Mutating a minibinder against a Giardia RabJ-like protein

A phenylalanine next to a glutamate on one helix marks this site on the RabJ-like protein from Giardia, which also takes in nearby strands and loops. The structures and binding effects described here were all computed, not measured.

Target: MPPPPISNKPLVVRLKVTTAGMSQVGKSCLIKYYCEGRFVKKYLPTIGVDYGVRALDLEGCTVRINFFDLSGLDEYQDIRKEFYSDTQGLLLIFDMSNRDSFTALEKYYGEFIKSSTGAGAGAGSVSIYVIGTKADLPAAVSVDEATTYASRLKGVFFKVSSCTGDGVAPALNTIFKQLFSKAKA

Starting binder, 69 residues: MKKEYEGMSLEEIEEMVEEAKKNPESSSITVLRAVMEKLLSDENFDEVMAKLLKEVGELAMEELRKRKQ

Structure prediction before any mutation:
């Protein structure tokens, strides 16, 4: 009888990615643009959540990205907190042309940090990404400001054009490779 | 990382959601977490899981609103 195979080797790596930010900053478009062709989207307006799945092949593994796109409206604040647990990557999304959307990020980051449980809730266990959308429009927020803010959260800043899609795929590919590498380690 | 509900069958999760409808005060938030955990572990996302997430999410949202009053 050959020895049984080692059963603890993962066949699929699953990552939870949660997006947060003020309404109308292009969060859903960013996810839709990246996941086109492979996106399973369920719009749940009564609870303020869009859920999507994208599969990638990285280093011989299937990586399943589970997106939870959370509405930024105040009426969903309490339910939003329930979706933050076990997040591997938090995407804080703002509109480069809308300064209010940038200043609002601290509220959403605060909500994430204050969420009650989750083994991965600590700052060192989650990867933080700040994403400036609508980069094709006149900027109200400088790259230097956004980079400084992201660095303060020990995260990384990306600038994308959600209207044209420029920069979206490179940014998300970089993010998911980083998340995969951390999950593998 | 909490994997408490990852191994439960879809039928078991459906039963939890039906019980949460009867007793939302005691279980709606816990069952929401179970549905989310199952959704993350399921190899196939489908209409059933989306429906369960919607139903229990609505119950949990109402319970959370009540607790603030």
């Amino acid at each position: 009888m050959p020895p049984p195979p080692i059963s603890n080797k993962p066949l699929v790596v699953r990552l939870k990615v949660t997006t947060a930010g003020m309404s109308q900053v292009g969060k859903s478009c960013l996810i839709k643009y990246y996941c086109e062709g492979r996106f399973v989207k369920k719009y749940l307006p009564t609870i303020g959540v869009d859920y999507g799945v994208r599969a990638l092949d990285l280093e011989g593994c299937t990586v399943r990205i589970n997106f939870f796109d959370l509405s930024g409206l105040d009426e969903y604040q309490d339910i939003r907190k329930e979706f933050y647990s076990d997040t591997q990557g938090l995407l804080l999304i703002f509109d480069m042309s809308n300064r209010d959307s940038f200043t609002a990020l601290e509220k959403y980051y605060g909500e994430f940090i204050k969420s009650s449980t989750g083994a991965g809730a600590g700052a060192g266990s989650v990867s933080i990404y700040v994403i400036g959308t609508k980069a094709d429009l006149p900027a109200a927020v400088s790259v230097d400001e956004a980079t400084t803010y992201a660095s303060r959260l020990k995260g990384v800043f990306f600038k994308v054009s959600s209207c044209t899609g420029d920069g979206v795929a490179p940014a998300l590919n970089t993010i998911f490779k980083q998340l995969f590498s951390k999950a593998k380690a | 990382m909490k994997k408490e509900y990852e191994g439960m069958s879809l039928e078991e999760i459906e039963e939890m959601v039906e019980e949460a409808k009867k007793n939302p005060e005691s279980s709606s938030i816990t069952v929401l977490r179970a549905v989310m955990e199952k959704l993350l572990s399921d190899e196939n996302f489908d209409e059933v899981m989306a429906k369960l997430l919607k139903e229990v999410g609505e119950l949990a949202m109402e319970e959370l609103r009540k607790r603030k009053q």

The binder used its second and third helices and the loop between them. It covered that pair, target F83 and E82, and reached from basic R14 and R64 to acidic D78. Each variant was built on, and compared with, the current lead.

Variant 1. L32S replaced a leucine in binder helix 2 that rested against target E82. It was a large predicted loss for binding. No reliable pose emerged, so serine's contacts were unknown, but a small polar group probably could not replace leucine's greasy bulk.

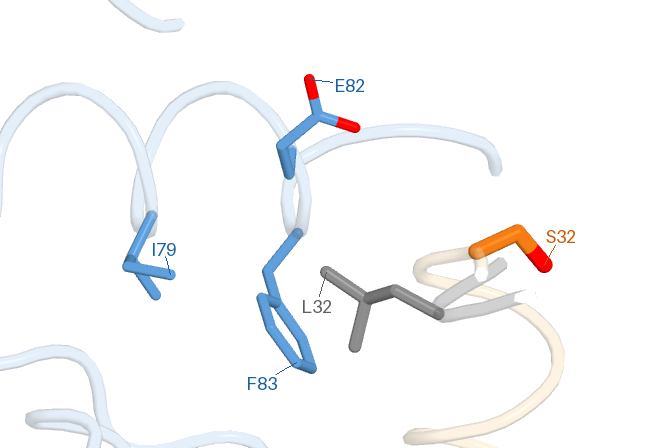
L32S beside target I79, E82 and F83, with the old side chain gray, the new one orange and target residues blue. Here and below, any dashes link polar atoms that lie close in one sampled model; the discussion ignores those that don't recur across predictions.

Variant 2. D46E+K68R changed both ends of helix 3, where D46 had no lasting target contact and K68 lay against target D78 in a salt bridge. Following these mutations, predicted binding was enhanced. E46 formed a salt bridge with target R64 and R68 kept the one to D78, although binder F45 left target K42 and Y51. Glutamate's extra reach may have helped, but neither mutation was tested alone. Both were carried forward.

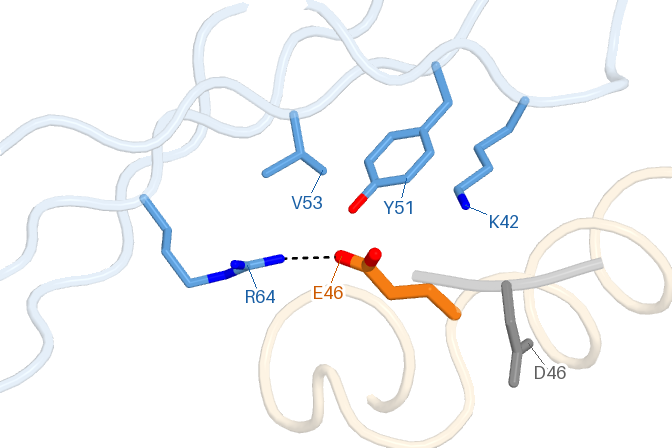
D46E with target K42, Y51, V53 and R64.

Variant 3. A50V enlarged a helix 3 alanine that touched target K42. The binder's modelled grip was thereby tightened. Valine reached target Y51 as well as K42, and binder E46 now packed against Y51 and hydrogen-bonded to it. The added methyl groups likely filled spare room beside the ring. This became the current lead.

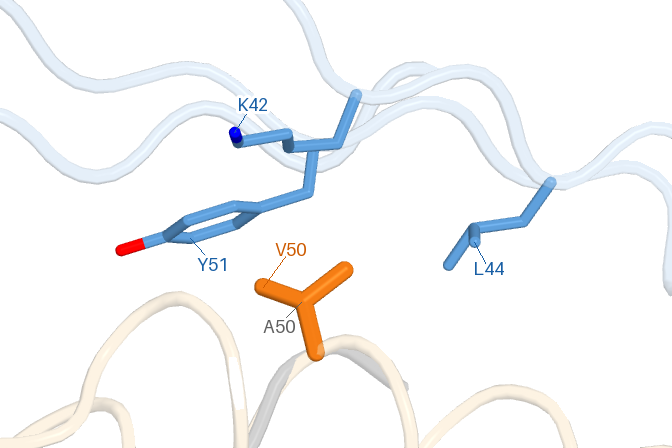
A50V with target K42, L44 and Y51.

Variant 4. I29R+L40H altered helix 2, where I29 grazed target E82 and L40 sat against target K16, N66 and F68. The model suggested that the pair hindered recognition. R29 paired with E82, but binder R33 lost its own salt bridge there. H40 touched target R14, L15 and K16 and hydrogen-bonded to N66, leaving F68. Merely swapping salt bridges while giving up nonpolar packing may have been a poor trade.

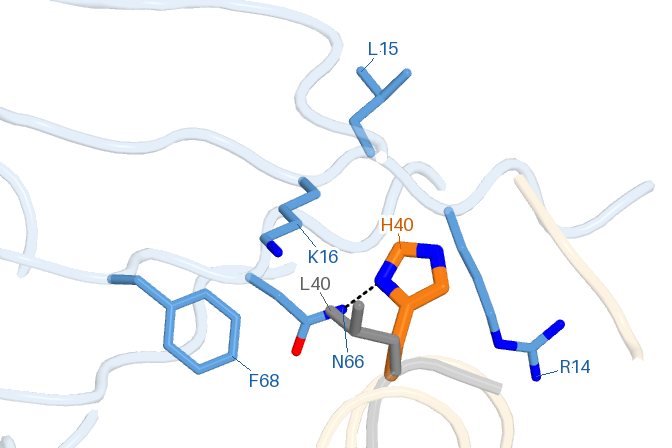
L40H with target R14, L15, K16, N66 and F68.

Variant 5. L32W+E46I replaced the leucine, by now touching target E82 and F83, and the glutamate that engaged target Y51 and R64. This variant was predicted to bind far less strongly. Its pose was too uncertain to read. Tryptophan may have been too bulky, and isoleucine could supply neither of glutamate's polar bonds, but the blame could not be divided.

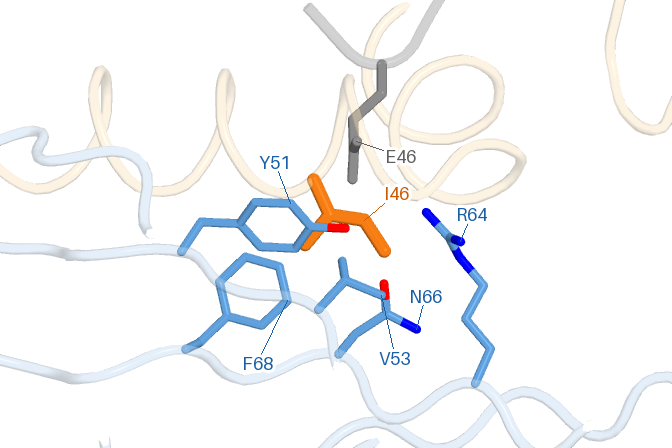
E46I, laid onto the earlier design's pose, with target Y51, V53, R64, N66 and F68.

Variant 6. L32R put a positive charge in place of the same leucine against target E82 and F83. It came out far worse than the current lead in predicted binding, with no trustworthy pose. Pairing with E82 might have seemed plausible, but taken with serine, the result suggested that this position needed nonpolar packing.

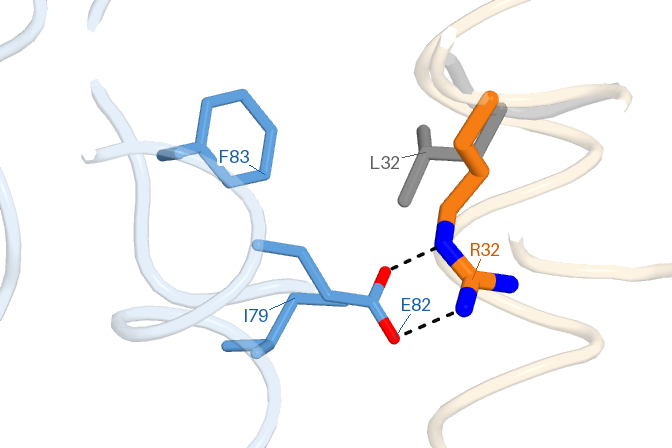
L32R with target I79, E82 and F83.

Variant 7. L39G+L64R changed a helix 2 leucine lying on target Y51 and a helix 3 leucine on target D78 and I79. The combination was a heavy computed loss for binding. G39 made no stable contact, R64 of the binder gained a salt bridge to D78 but left I79, and binder V50 slipped off Y51. Lost hydrophobic cover, or glycine loosening the helix, could have outweighed the new charge pair.

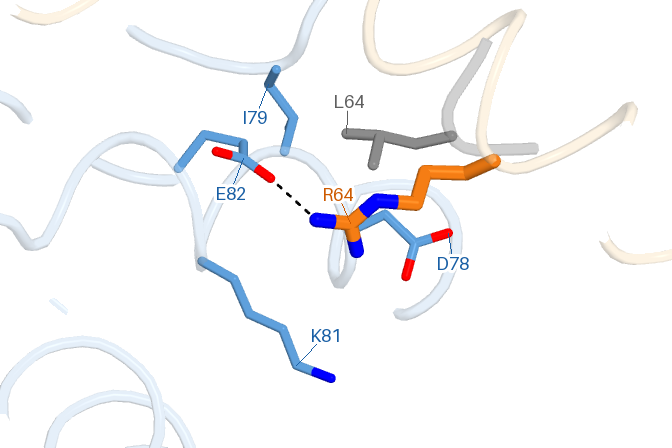
L64R with target D78, I79, K81 and E82.

Variant 8. R33H+K54Q replaced a helix 2 arginine salt-bridged to target E82 and a helix 3 lysine resting on target L44. After these mutations, binding was predicted to be stronger. H33 packed against E82 and hydrogen-bonded to it, while Q54 kept L44 and added a hydrogen bond to target T46. Shorter polar side chains may have fitted more snugly, though either mutation could have driven the gain. Both joined the current lead.

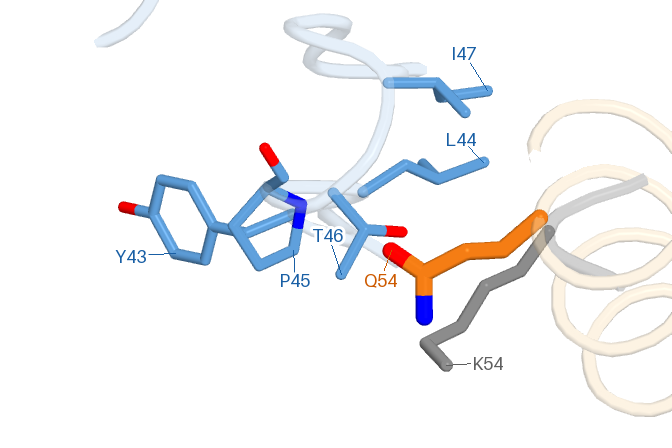
K54Q with target Y43, L44, P45, T46 and I47.

Variant 9. M36P+V50M altered a helix 2 methionine touching target F68 and F83, and the valine against target K42, L44 and Y51. The modelled grip was greatly loosened, and no dependable pose was found. Proline disrupts helical hydrogen bonding, making it the likelier culprit, but methionine may also have overfilled position 50.

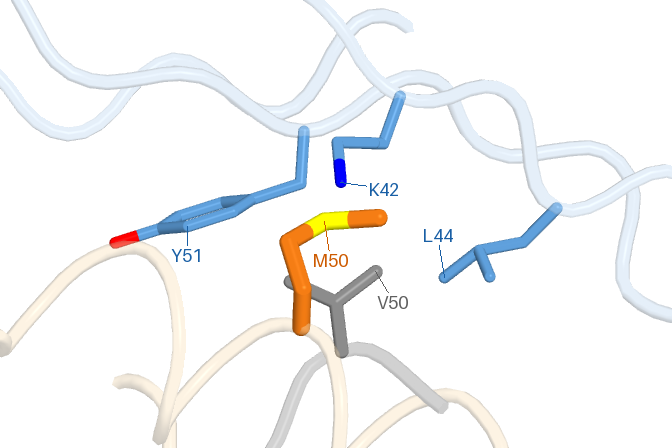
V50M with target K42, L44 and Y51.

Variant 10. E43W+R65Y changed a loop glutamate that paired with target R14 and touched target R64, plus a helix 3 arginine that only brushed target D78. The model indicated poorer recognition. The pose shifted, with W43 against target R38, V40 and V53 and Y65 making no steady contact. The links from binder E46 to target R64 and from binder Q54 to target T46 also disappeared. Removing an acid from this basic patch plausibly unseated the binder.

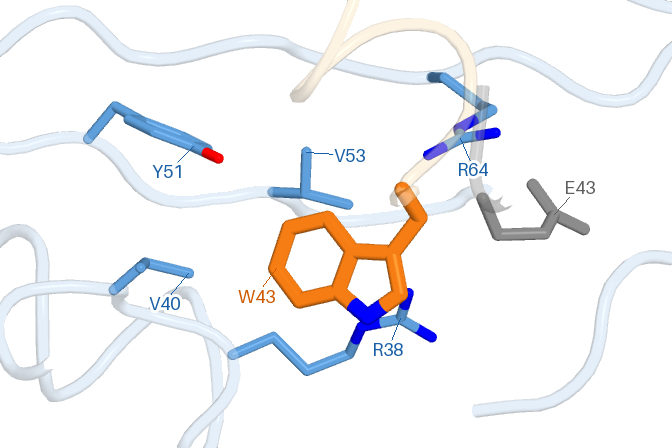
E43W, with the old binder laid onto the new pose, among target R38, V40, Y51, V53 and R64.

Variant 11. H33F replaced the histidine that lay against target E82 and hydrogen-bonded to it. The variant was predicted to bind less strongly. F33 still touched E82 but could not hydrogen-bond, while binder L32 lost E82 and binder Q54 lost its bond to target T46. Arginine and histidine could both donate to the carboxylate, which was probably what phenylalanine lacked.

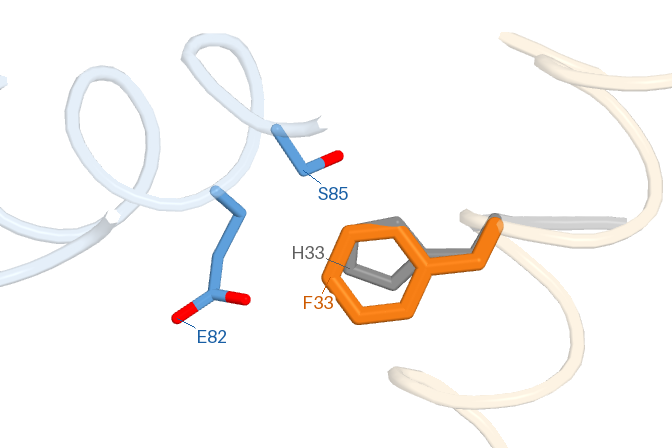
H33F with target E82 and S85.

Variant 12. E43D+Q54H shortened the loop acid facing target R14 and R64 and exchanged the glutamine engaging target L44 and T46. Predicted binding was about level with the current lead, which stayed. D43 formed salt bridges with both arginines, and H54 reproduced glutamine's contacts. Keeping the charge and the hydrogen bond apparently sufficed.

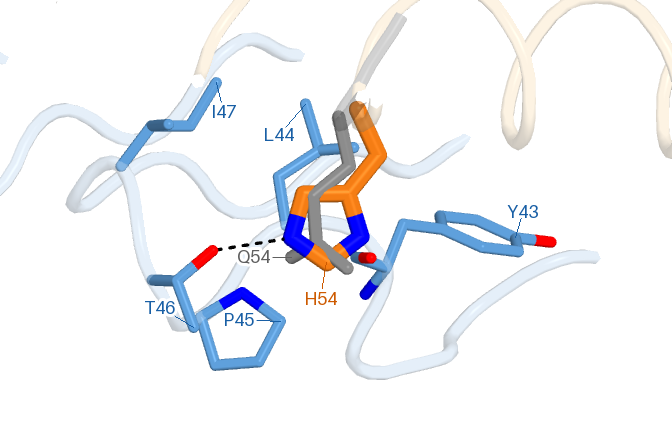
Q54H with target Y43, L44, P45, T46 and I47.

Variant 13. S41A removed a hydroxyl at the end of helix 2, where the binder's backbone hydrogen-bonded to target R14. It was essentially neutral for computed binding and was not kept. Alanine made the same bond, which presumably needed no help from the side chain.

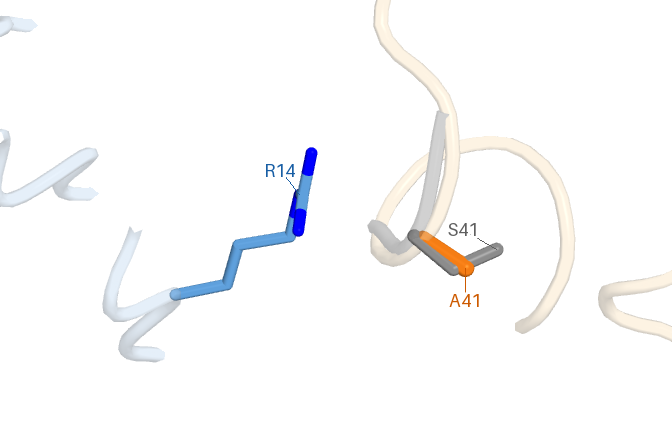
S41A with target R14.

Variant 14. R65F replaced the helix 3 arginine that skimmed target D78. Following it, predicted binding was practically unaltered, and the current lead stood. F65 had no persistent target contact, so the position seemed peripheral. That pointed to E43W as the likelier problem in variant 10.

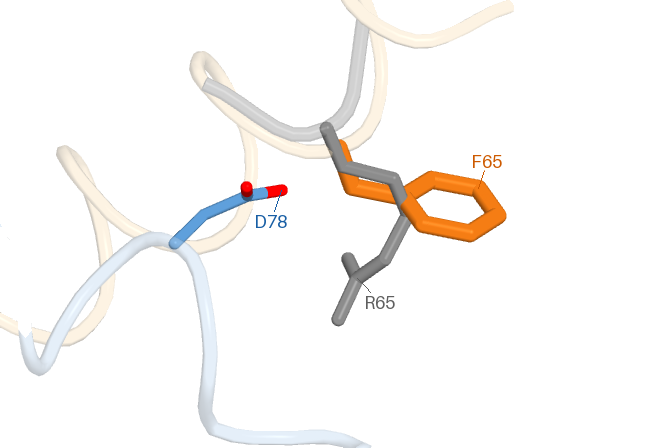
R65F with target D78.

Variant 15. L40Y+G57Y put tyrosines in place of the leucine on target K16, N66 and F68 and a helix 3 glycine barely reaching target I47 and I79. The predicted grip was much weakened. Both tyrosines hydrogen-bonded to target backbone, Y40 at R14 and Y57 at I47, and Y57 also touched V49, Y76, I79 and F83. However, Y40 left F68, and binder E43 switched its salt bridge from target R14 to R64. The added contacts did not explain the result, though crowding might have.

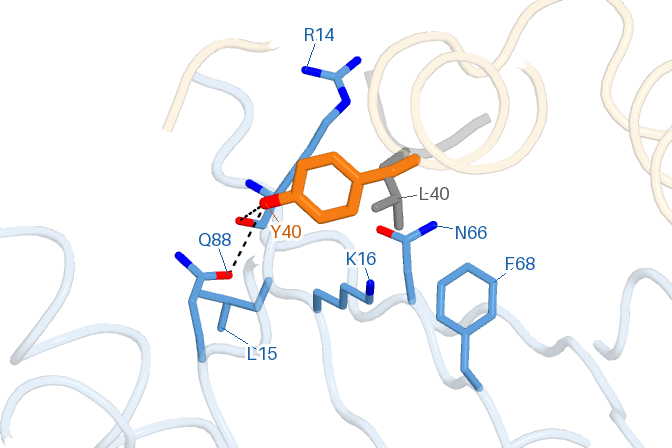
L40Y with target R14, L15, K16, N66, F68 and Q88.

Variant 16. I29H+L39M changed the isoleucine grazing target E82 and the leucine on target Y51. The model suggested that recognition suffered badly. H29 hydrogen-bonded to E82 and M39 stayed on Y51, but binder L40, Q54 and L64 lost their respective links to target F68, T46 and I79. The local contacts gave no clear reason for so large a drop.

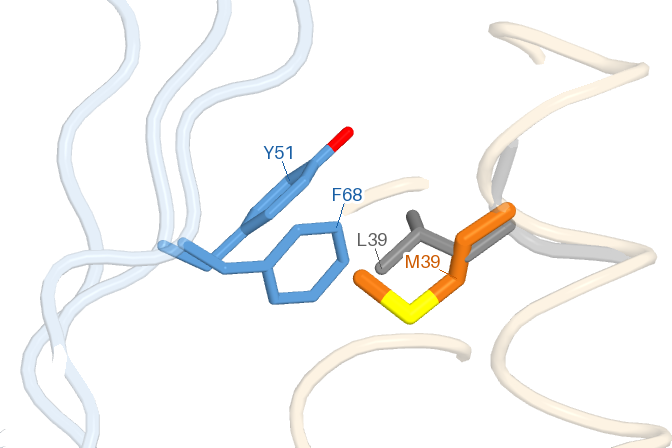
L39M with target Y51 and F68.

The best design was variant 8, carrying R33H+D46E+A50V+K54Q+K68R. It was predicted to bind far better than the starting binder, with a confidently modelled interface.

Final sequence: MKKEYEGMSLEEIEEMVEEAKKNPESSSITVLHAVMEKLLSDENFEEVMVKLLQEVGELAMEELRKRRQ

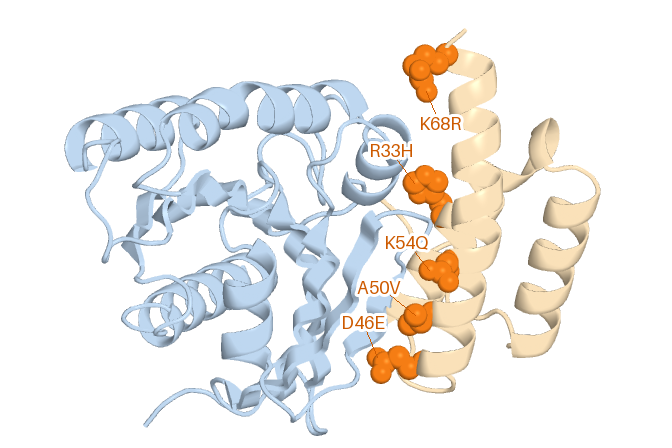
The final complex, with the target pale blue, the binder pale orange and side chains that differ from the start as orange spheres.

For this target, the predictions favored a nonpolar core of moderate-sized side chains. Binder L32 sat against target E82, M36 against F68 and F83, L39 and V50 against Y51, and L40 against F68. Binder L53, M61 and L64 covered target L44, I47 and I79, though 53 and 61 were never varied. The clearest evidence was for leucine at 32 and valine over alanine at 50.

Around that core, the predictions favored acids at binder 43 and 46 facing target R14 and R64, hydrogen-bond donors at 33 and 54 for target E82 and T46, and a base at 68 for target D78. Binder E58, also bonded to T46, went untested, while 41 and 65 tolerated the single mutations tried. The models argued against polar residues at 32 and phenylalanine at 33. Less certainly, since these came in pairs, they disfavored proline or glycine in helix 2, large aromatics at 32, 40, 43 or 57, and trading nonpolar packing for extra polar bonds.